# Minibinder mutations against a Treponema YopX domain-containing protein

Target sequence: MKVHIAYTHKDNGSGVWVDTNGKELTSDYCKGNEVFVTDKDGNEVQTKARFLHYTGKVFRDKDGQLLDDDIYKGGIILRFRNGRLDGEGEPAVETEDCHIEYWDKGELKEVVSDYMNHKEKWHNNMIQEVIIDKQ

Starting binder sequence (75 residues): MRYRLSITYRGQEFEREVELNLPQNVEDSEIVEFPVDVELDGEPDSLLFFVIVEPDGISVEANDEDASGTLERLD

Predicted complex (target, then binder):
Amino acid sequence: MKVHIAYTHKDNGSGVWVDTNGKELTSDYCKGNEVFVTDKDGNEVQTKARFLHYTGKVFRDKDGQLLDDDIYKGGIILRFRNGRLDGEGEPAVETEDCHIEYWDKGELKEVVSDYMNHKEKWHNNMIQEVIIDKQ
Amino acid sequence: MRYRLSITYRGQEFEREVELNLPQNVEDSEIVEFPVDVELDGEPDSLLFFVIVEPDGISVEANDEDASGTLERLD
């Protein structure tokens, strides 16, 4: 199914990704869906990003401390620093099917998916460039 | 604070007591992550739970689509 998502700001100024009904994304937004966003030029483009619902979110451990750890479960690595998804120059998301996302302080910077055939460059929560390697 | 986590995982039910320090009076959502050990058909397993804390309440998600949970405050 094709779904369109948008980045918007709440009344308190916080940025959030929403669906076409204005509802905040949940963890299943990409499951069984082709996900589309508006790029920097106003064009609709498909994104392969799997963790946009984590954009700007604050994560803590059970003791209430900002999460500063790597989580490894179910064939996925998630890297957190200072409570936000952040790989500190390395991928913040890595999966068994060779899907990679680079995040910096809770903001998506790059997606590498489809075994290197699909690459996205991101800035300020907006796709800047999509590169598709036609094999 | 102490909580009872009620888990449904692949048709089986588990119960755990967990100590969580959930953020209070949040302006936006914050997420508390913690692992929970379970045993499925004699095999040890581990689930990862996320408590989403929002101004109007809390909700619980697991990192596995076959798992769900609810949280009840004990104290």

The site on the target, a YopX domain-containing protein from Treponema, ran along a strand from Val58 to Asp61. Around it lay hydrophobic side chains (Tyr54, Leu67, Ile71, Ile76, Leu78) and several lysines. The binder's third strand paired with this strand through backbone hydrogen bonds.

All structures and binding effects here were computed, and none should be taken as a laboratory result. Each variant was built on and compared with the parent, the best design up to that point.

## The paired strand and its surroundings

The first variant was Glu27Arg/Glu30Asp. Binder loop residue Glu27 had a backbone hydrogen bond to target Asn12, while Glu30, on the third strand, lay against target Val58 and formed a salt bridge with Arg60. Applied to the parent, the pair was predicted to disfavor binding. Asp30 kept the contacts of Glu30, but Arg27 only grazed Asn12. Either the shorter acid or a positive charge near a lysine-rich surface could have been responsible.

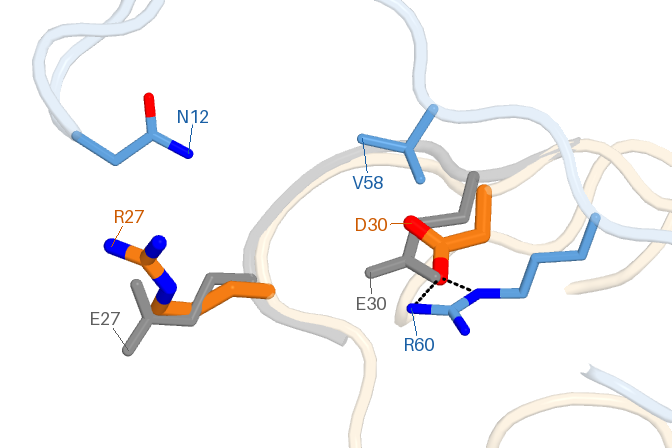
Glu27Arg/Glu30Asp near target Asn12, Val58 and Arg60, with old side chains in gray, new ones in orange and target residues in blue. The close-ups each come from a single predicted structure, whose polar contacts are dashed; the text counts only contacts that most of the models share.

Glu30Gln/Ile31Tyr/Phe50His changed the binder's partner for target Arg60 and two hydrophobic residues. Ile31 had rested on target Lys57 and Phe59, its backbone bonded to Val58 and Arg60, and Phe50 had met Phe59 from the fourth strand. Relative to the parent, the variant seemed to strongly disfavor complex formation in the model. No reliable bound structure emerged, so the lost charge and altered packing could not be told apart.

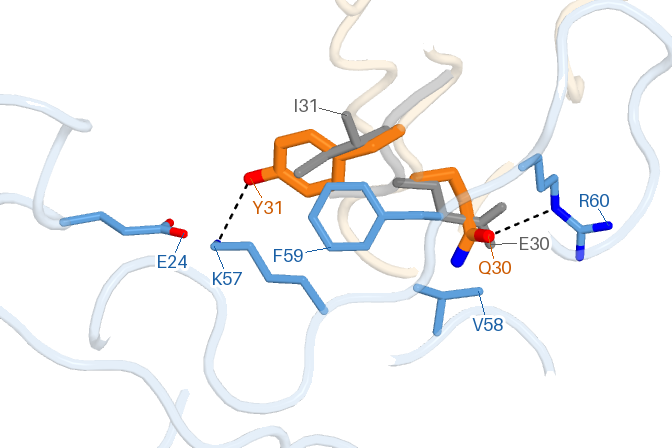
Glu30Gln and Ile31Tyr with target Lys57, Val58, Phe59 and Arg60.

Asp28Thr/Glu65Gln altered two binder loops. Asp28 had a salt bridge to target Lys10 and a hydrogen bond to Ser14, whereas Glu65 merely brushed target Lys31. Against the parent, predicted binding was much weaker. Thr28 made neither bond and Gln65 stayed marginal, although binder Ile31 reached target Tyr54. The loss at position 28 was the likelier cause, but it was not tested alone.

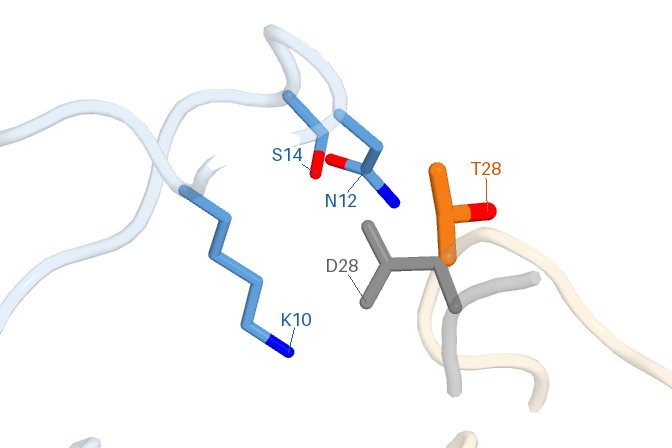
Asp28Thr with target Lys10, Asn12 and Ser14.

Phe50Leu replaced the binder ring that lay against target Phe59. With it introduced, binding was expected to weaken sharply. Leu50 lost Phe59 and only skimmed target Tyr54, suggesting that this position needed the reach and broad face of phenylalanine as well as hydrophobicity.

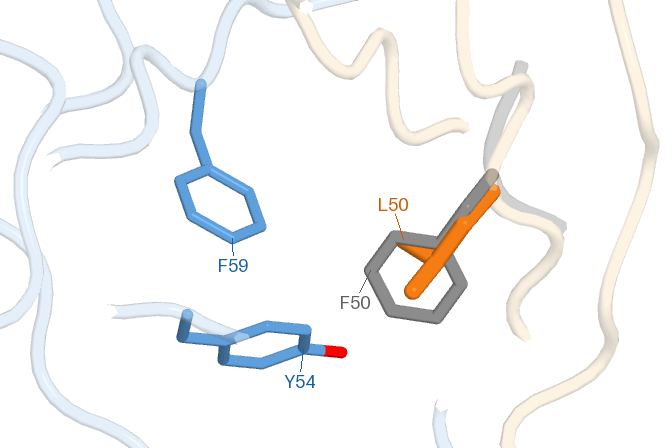
Phe50Leu with target Tyr54 and Phe59.

Ile31Leu moved the branch point of the binder side chain resting on target Lys57 and Phe59. In a word, the prediction was worse. Leu31 kept the same packing partners and backbone bonds, though binder Leu20 lost target Lys62. Isoleucine branches at the beta carbon, which suits strands, and it may have held the pairing in better shape.

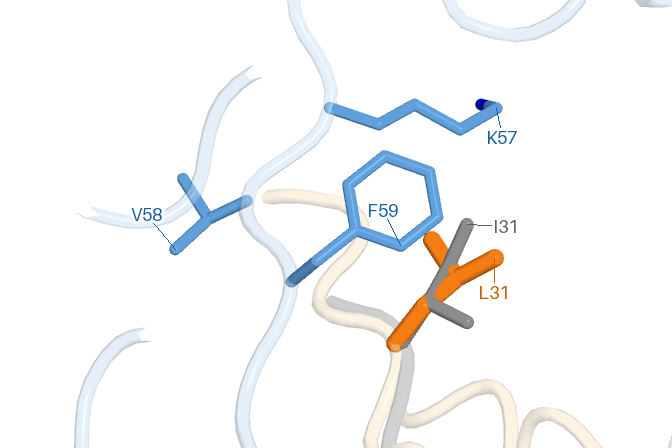
Ile31Leu with target Lys57, Val58 and Phe59.

Leu20Ile made the opposite swap on the binder's second strand, where Leu20 had leaned on target Lys62. Under this mutation, the modelled interface became weaker. Ile20 found no lasting contact, binder Glu30 left target Val58, and binder Phe50 picked up target Tyr54. Leucine's more distant branch probably reached the lysine's aliphatic stem better.

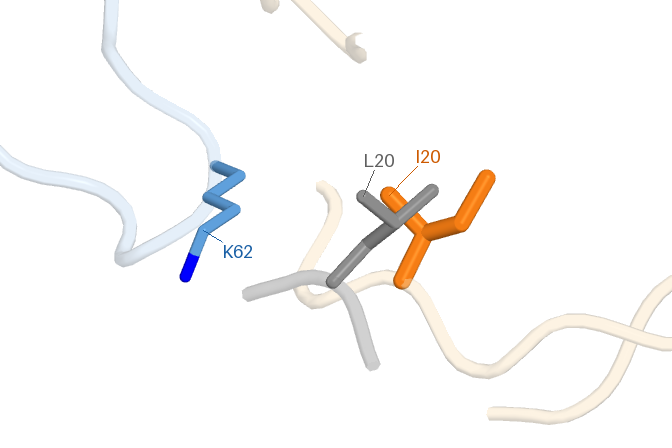
Leu20Ile with target Lys62.

Ile31Met/Glu33Asp changed two binder residues whose backbones bonded to the target strand. Ile31 had covered target Lys57 and Phe59, and Glu33 had lain against Ile71. Applied to the parent, the pair was predicted to disfavor binding heavily. The complex could not be modelled with confidence. Methionine is flexible and aspartate is a poor strand former, so either might have loosened the pairing.

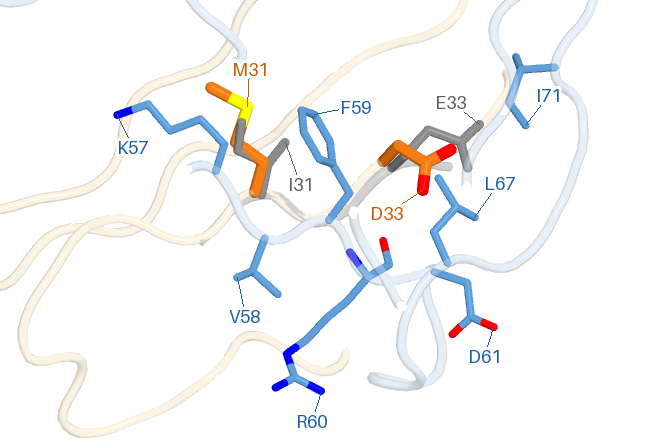
Ile31Met/Glu33Asp with target Lys57 to Asp61, Leu67 and Ile71.

Glu33Phe put a ring where the binder's acid had touched target Ile71 and bonded through its backbone to Arg60. Relative to the parent, it seemed to favor the modelled complex, and this variant became the parent. Phe33 kept the backbone bond and covered both Leu67 and Ile71 of the target. Burying a nonpolar ring there probably outweighed the loss of binder Ser46's backbone bond to target Lys73.

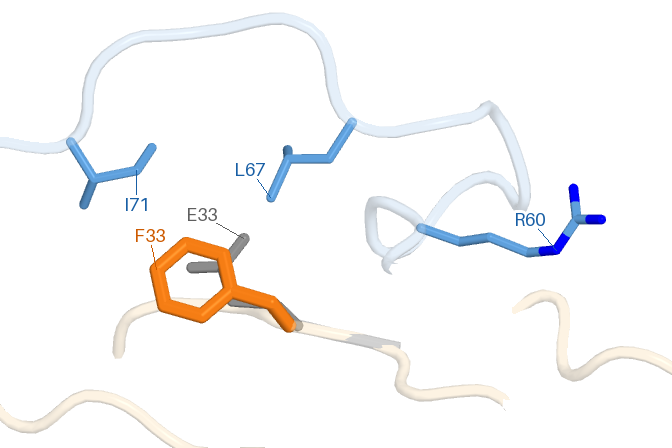
Glu33Phe with target Arg60, Leu67 and Ile71.

## The rim of the interface

Glu19Asp/Glu27Thr/Asp64Glu involved peripheral binder residues. Glu19 had grazed target Lys62, Glu27 by now only grazed target Asn12, and Asp64 had no stable partner. Variant and parent were predicted to be about equivalent, so the parent was retained. Asp19 stayed marginal, Thr27 made a backbone bond to Asn12, and Glu64 brushed target Gly74. These small changes apparently added up to little.

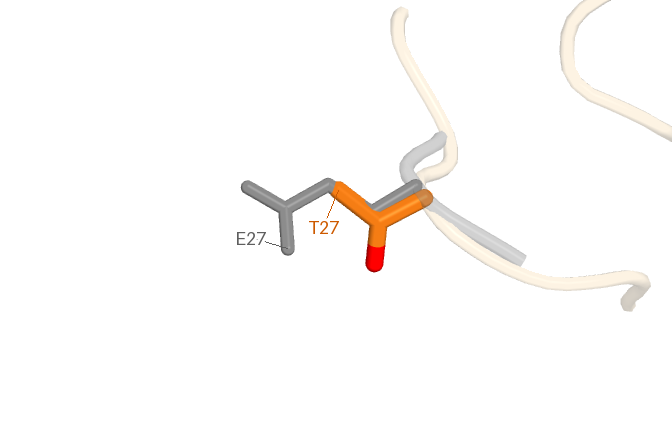
Glu27Thr, with no target residue near enough to be drawn.

Glu19Asp alone shortened the binder acid at the fringe of target Lys62. With it introduced, binding was expected to stay about the same, and it was not kept. Asp19 preserved both the charge and the faint contact, which probably left little to gain or lose.

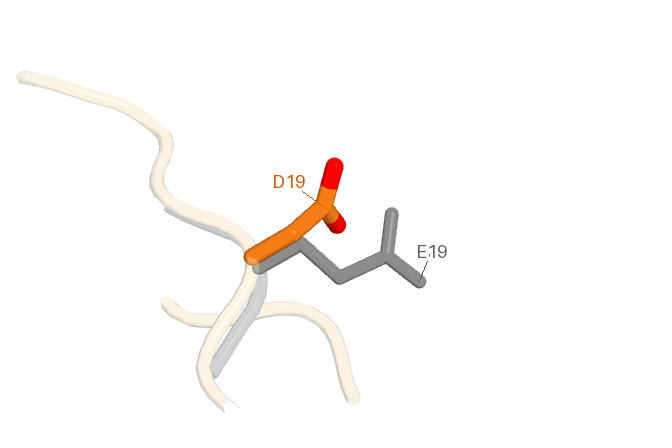
Glu19Asp, with no target residue in drawing range.

Glu19Trp/Leu20Lys/Asp28Asn changed the binder residues that grazed and leaned on target Lys62, along with the acid bonded to target Lys10 and Ser14. The computed outcome could be summed up as far worse. No dependable bound structure was obtained. Removing two acids and adding a lysine plausibly sat badly with the target's lysines, but no single mutation could be blamed.

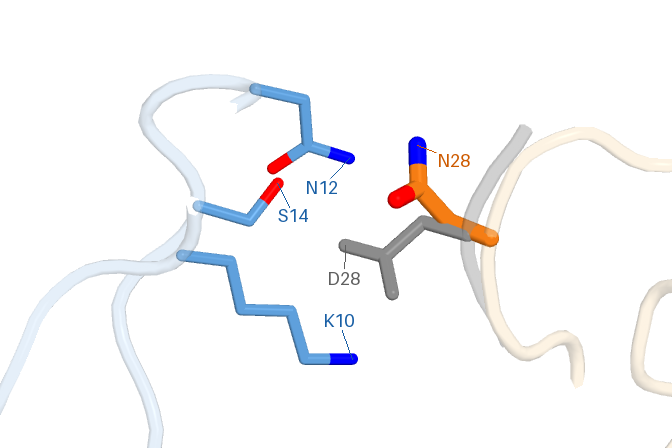
Asp28Asn, laid onto the earlier design's pose, with target Lys10, Asn12 and Ser14.

In Glu27Thr/Glu54Asp/Asp64Glu, binder Glu27 had lightly touched target Asn12, while Glu54 and Asp64 had no regular contacts. Under these mutations, the predicted interface became stronger, and all three were carried forward. Thr27 remained marginal, Asp54 found no partner, Glu64 brushed target Lys31 and Gly74, and binder Phe33 extended to target Leu78. The contacts did not clearly explain the gain. Glu54 had lain near the like charge of target Glu24 in the starting design, so shortening it might have helped, but this was never isolated.

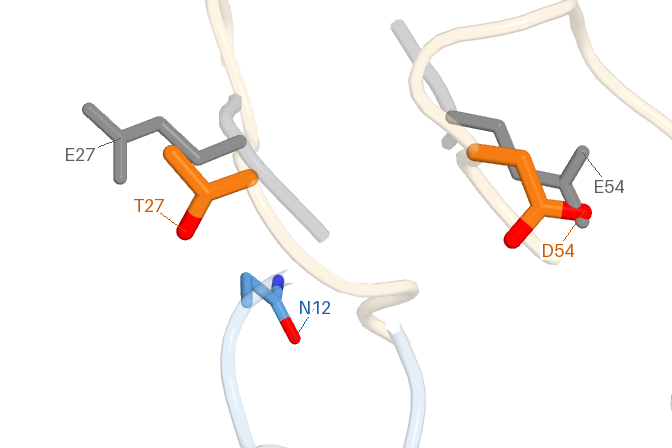
Glu27Thr and Glu54Asp with target Asn12.

## The third strand and the hydrophobic patch

Ile31Leu was tried on the new parent, where binder Ile31 touched target Tyr54 as well as Lys57 and Phe59. Applied here, it was predicted to disfavor binding. Leu31 kept its backbone bonds but missed Tyr54, and binder Pro23, Phe33 and Phe34 lost packing on target Arg60, Leu78 and Lys62, respectively. New polar bonds to target Lys62 and Lys73 evidently did not compensate. Isoleucine's shape again appeared to suit the paired strand better.

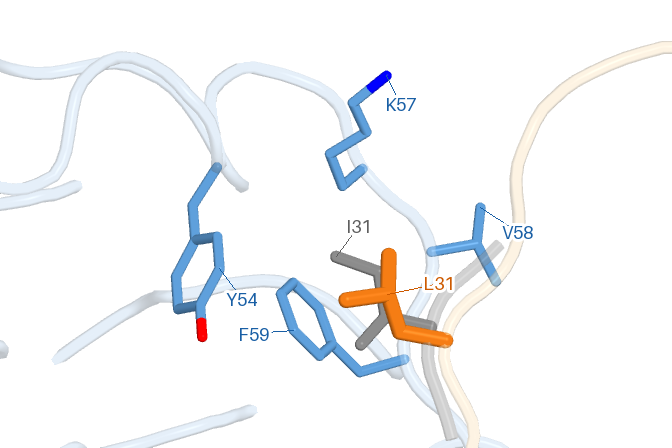
Ile31Leu with target Tyr54, Lys57, Val58 and Phe59.

Asp37Glu lengthened a third-strand binder acid that formed a salt bridge with target Lys73. Relative to the parent, it seemed to leave computed complex formation essentially unaffected and was not adopted. Glu37 kept the bridge, presumably because the flexible lysine could accommodate either length.

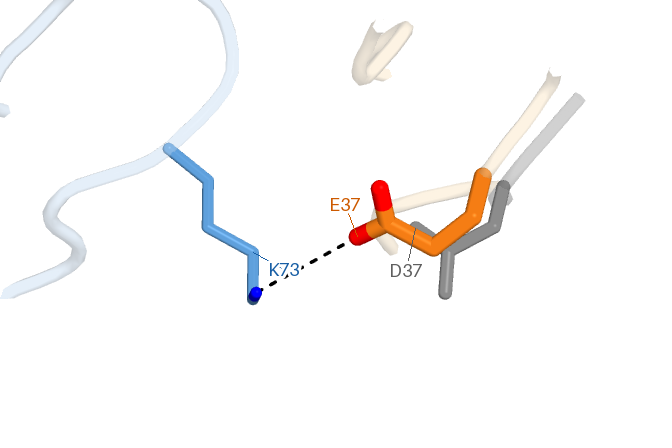
Asp37Glu with target Lys73.

Glu30Asn removed the charge from the binder residue that lay on target Val58 and paired with Arg60. Against the parent, predicted binding was much weaker. Asn30 still touched Val58 but offered Arg60 only a hydrogen bond. Binder Asp28 lost its bridge to target Lys10, binder Ile31 left target Tyr54, and binder Ser29 traded its hydrogen bond to target Lys57 for packing there and a backbone bond to Val58. The Arg60 salt bridge probably helped to position this whole stretch.

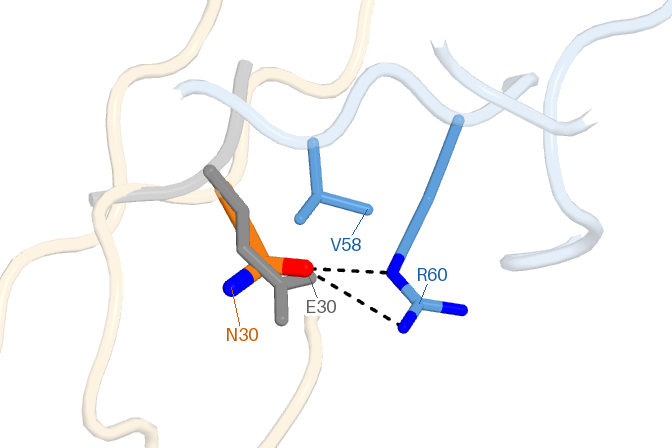
Glu30Asn with target Val58 and Arg60.

Pro23Phe/Phe33Leu changed a binder loop proline resting on target Arg60 and the ring covering target Leu67, Ile71 and Leu78. With both introduced, binding was expected to weaken greatly. Phe23 touched target Arg60 and Gly64. Leu33 kept its backbone bond and Leu67 and reached target Phe80, but left Ile71 and Leu78 to binder Leu48 and Phe50. Poorer filling of the patch or the loss of proline's rigidity could have accounted for the result.

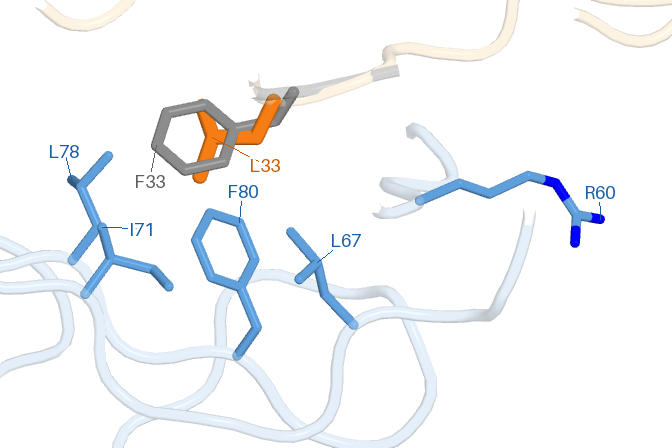
Phe33Leu with target Arg60, Leu67, Ile71, Leu78 and Phe80.

## Around target Lys73 and Phe59

Glu30Met/Leu48Tyr/Glu64Asp changed the binder's partner for target Val58 and Arg60, a fourth-strand leucine against target Lys73, and a loop acid grazing target Lys31 and Gly74. Put briefly, the prediction was far worse. Met30 lay on Arg60 without a salt bridge, Tyr48 touched target Ile71 and Lys73, and Asp64 grazed Lys73. Binder Pro23, Ser29 and Ile31 also lost contacts. The missing charge at position 30 was a likely contributor, given the Glu30Asn result.

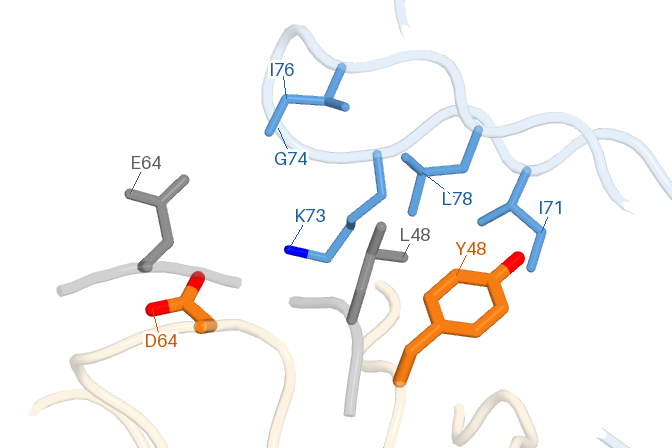
Leu48Tyr and Glu64Asp with target Ile71, Lys73, Gly74, Ile76 and Leu78.

In Pro35Val/Asn63Gln, binder Pro35 had rested on target Lys73 from the third strand, and loop residue Asn63 had just reached target Gly74. Under the pair, the modelled interface became stronger, and the variant became the parent. Val35 only skimmed Lys73, but Gln63 settled on target Ile76 and binder Leu48 gained target Ile71. Binder Pro23, Phe33 and Phe34 gave up some packing. Glutamine's extra reach or valine's strand preference may have helped, though neither was tested separately.

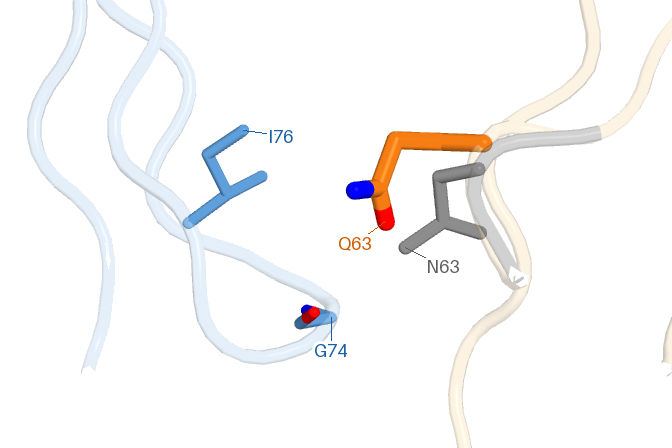
Asn63Gln with target Gly74 and Ile76.

Phe33Tyr/Phe50His made two binder rings more polar. Phe33 had covered target Leu67 and Ile71, and Phe50 had met target Phe59. Applied to the parent, the pair was predicted to disfavor binding. Tyr33 kept its contacts, added target Phe59 and Phe80, and hydrogen-bonded to Tyr54. His50, however, left Phe59 and only grazed Tyr54, and binder Gln63 lost target Ile76. The resemblance to Phe50Leu pointed to position 50, leaving the effect of Tyr33 alone unknown.

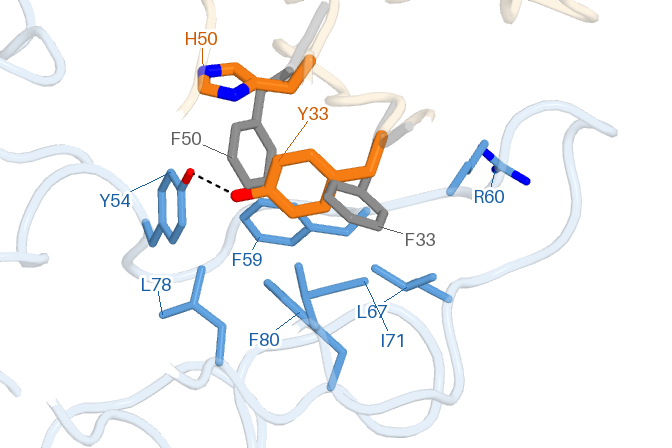
Phe33Tyr/Phe50His with target Tyr54, Phe59, Arg60, Leu67, Ile71, Leu78 and Phe80.

## What the target wants from a binder

The best design carried Glu27Thr/Glu33Phe/Pro35Val/Glu54Asp/Asn63Gln/Asp64Glu. It was predicted to bind far better than the starting design, and its interface was modelled with confidence.

Final binder sequence: MRYRLSITYRGQEFEREVELNLPQNVTDSEIVFFVVDVELDGEPDSLLFFVIVDPDGISVEAQEEDASGTLERLD

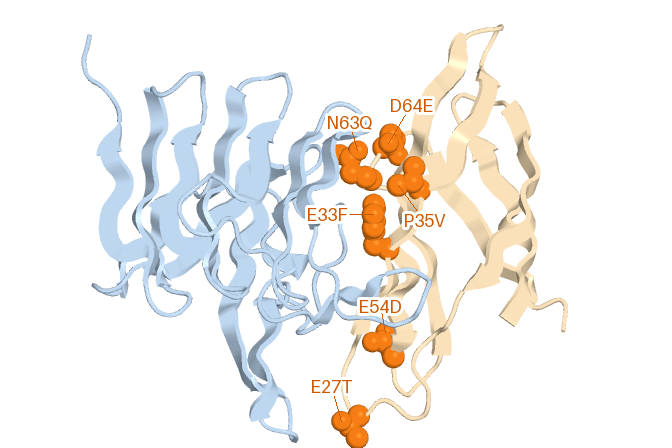
The whole final complex, with the target in pale blue, the binder in pale orange and side chains that differ from the start as orange spheres.

The predictions favored a binder strand paired with target Val58 and Arg60 and backed by well-fitted hydrophobic side chains. On the binder, that meant beta-branched Ile31 and aromatic Phe50 against target Phe59, a ring at position 33 over target Leu67 and Ile71, and Leu20 against target Lys62.

They also favored acids facing the target's basic residues, chiefly binder Glu30 at Arg60 and, on less direct evidence, binder Asp28 at Lys10. Either acid served at binder positions 19 and 37. Val35 and Gln63 were favored as a pair, and Thr27, Asp54 and Glu64 only as a set.

The changes to avoid, according to the predictions, were neutralizing binder position 30 or 28, replacing Phe50 with a smaller or more polar residue, and exchanging leucine and isoleucine at positions 20 and 31.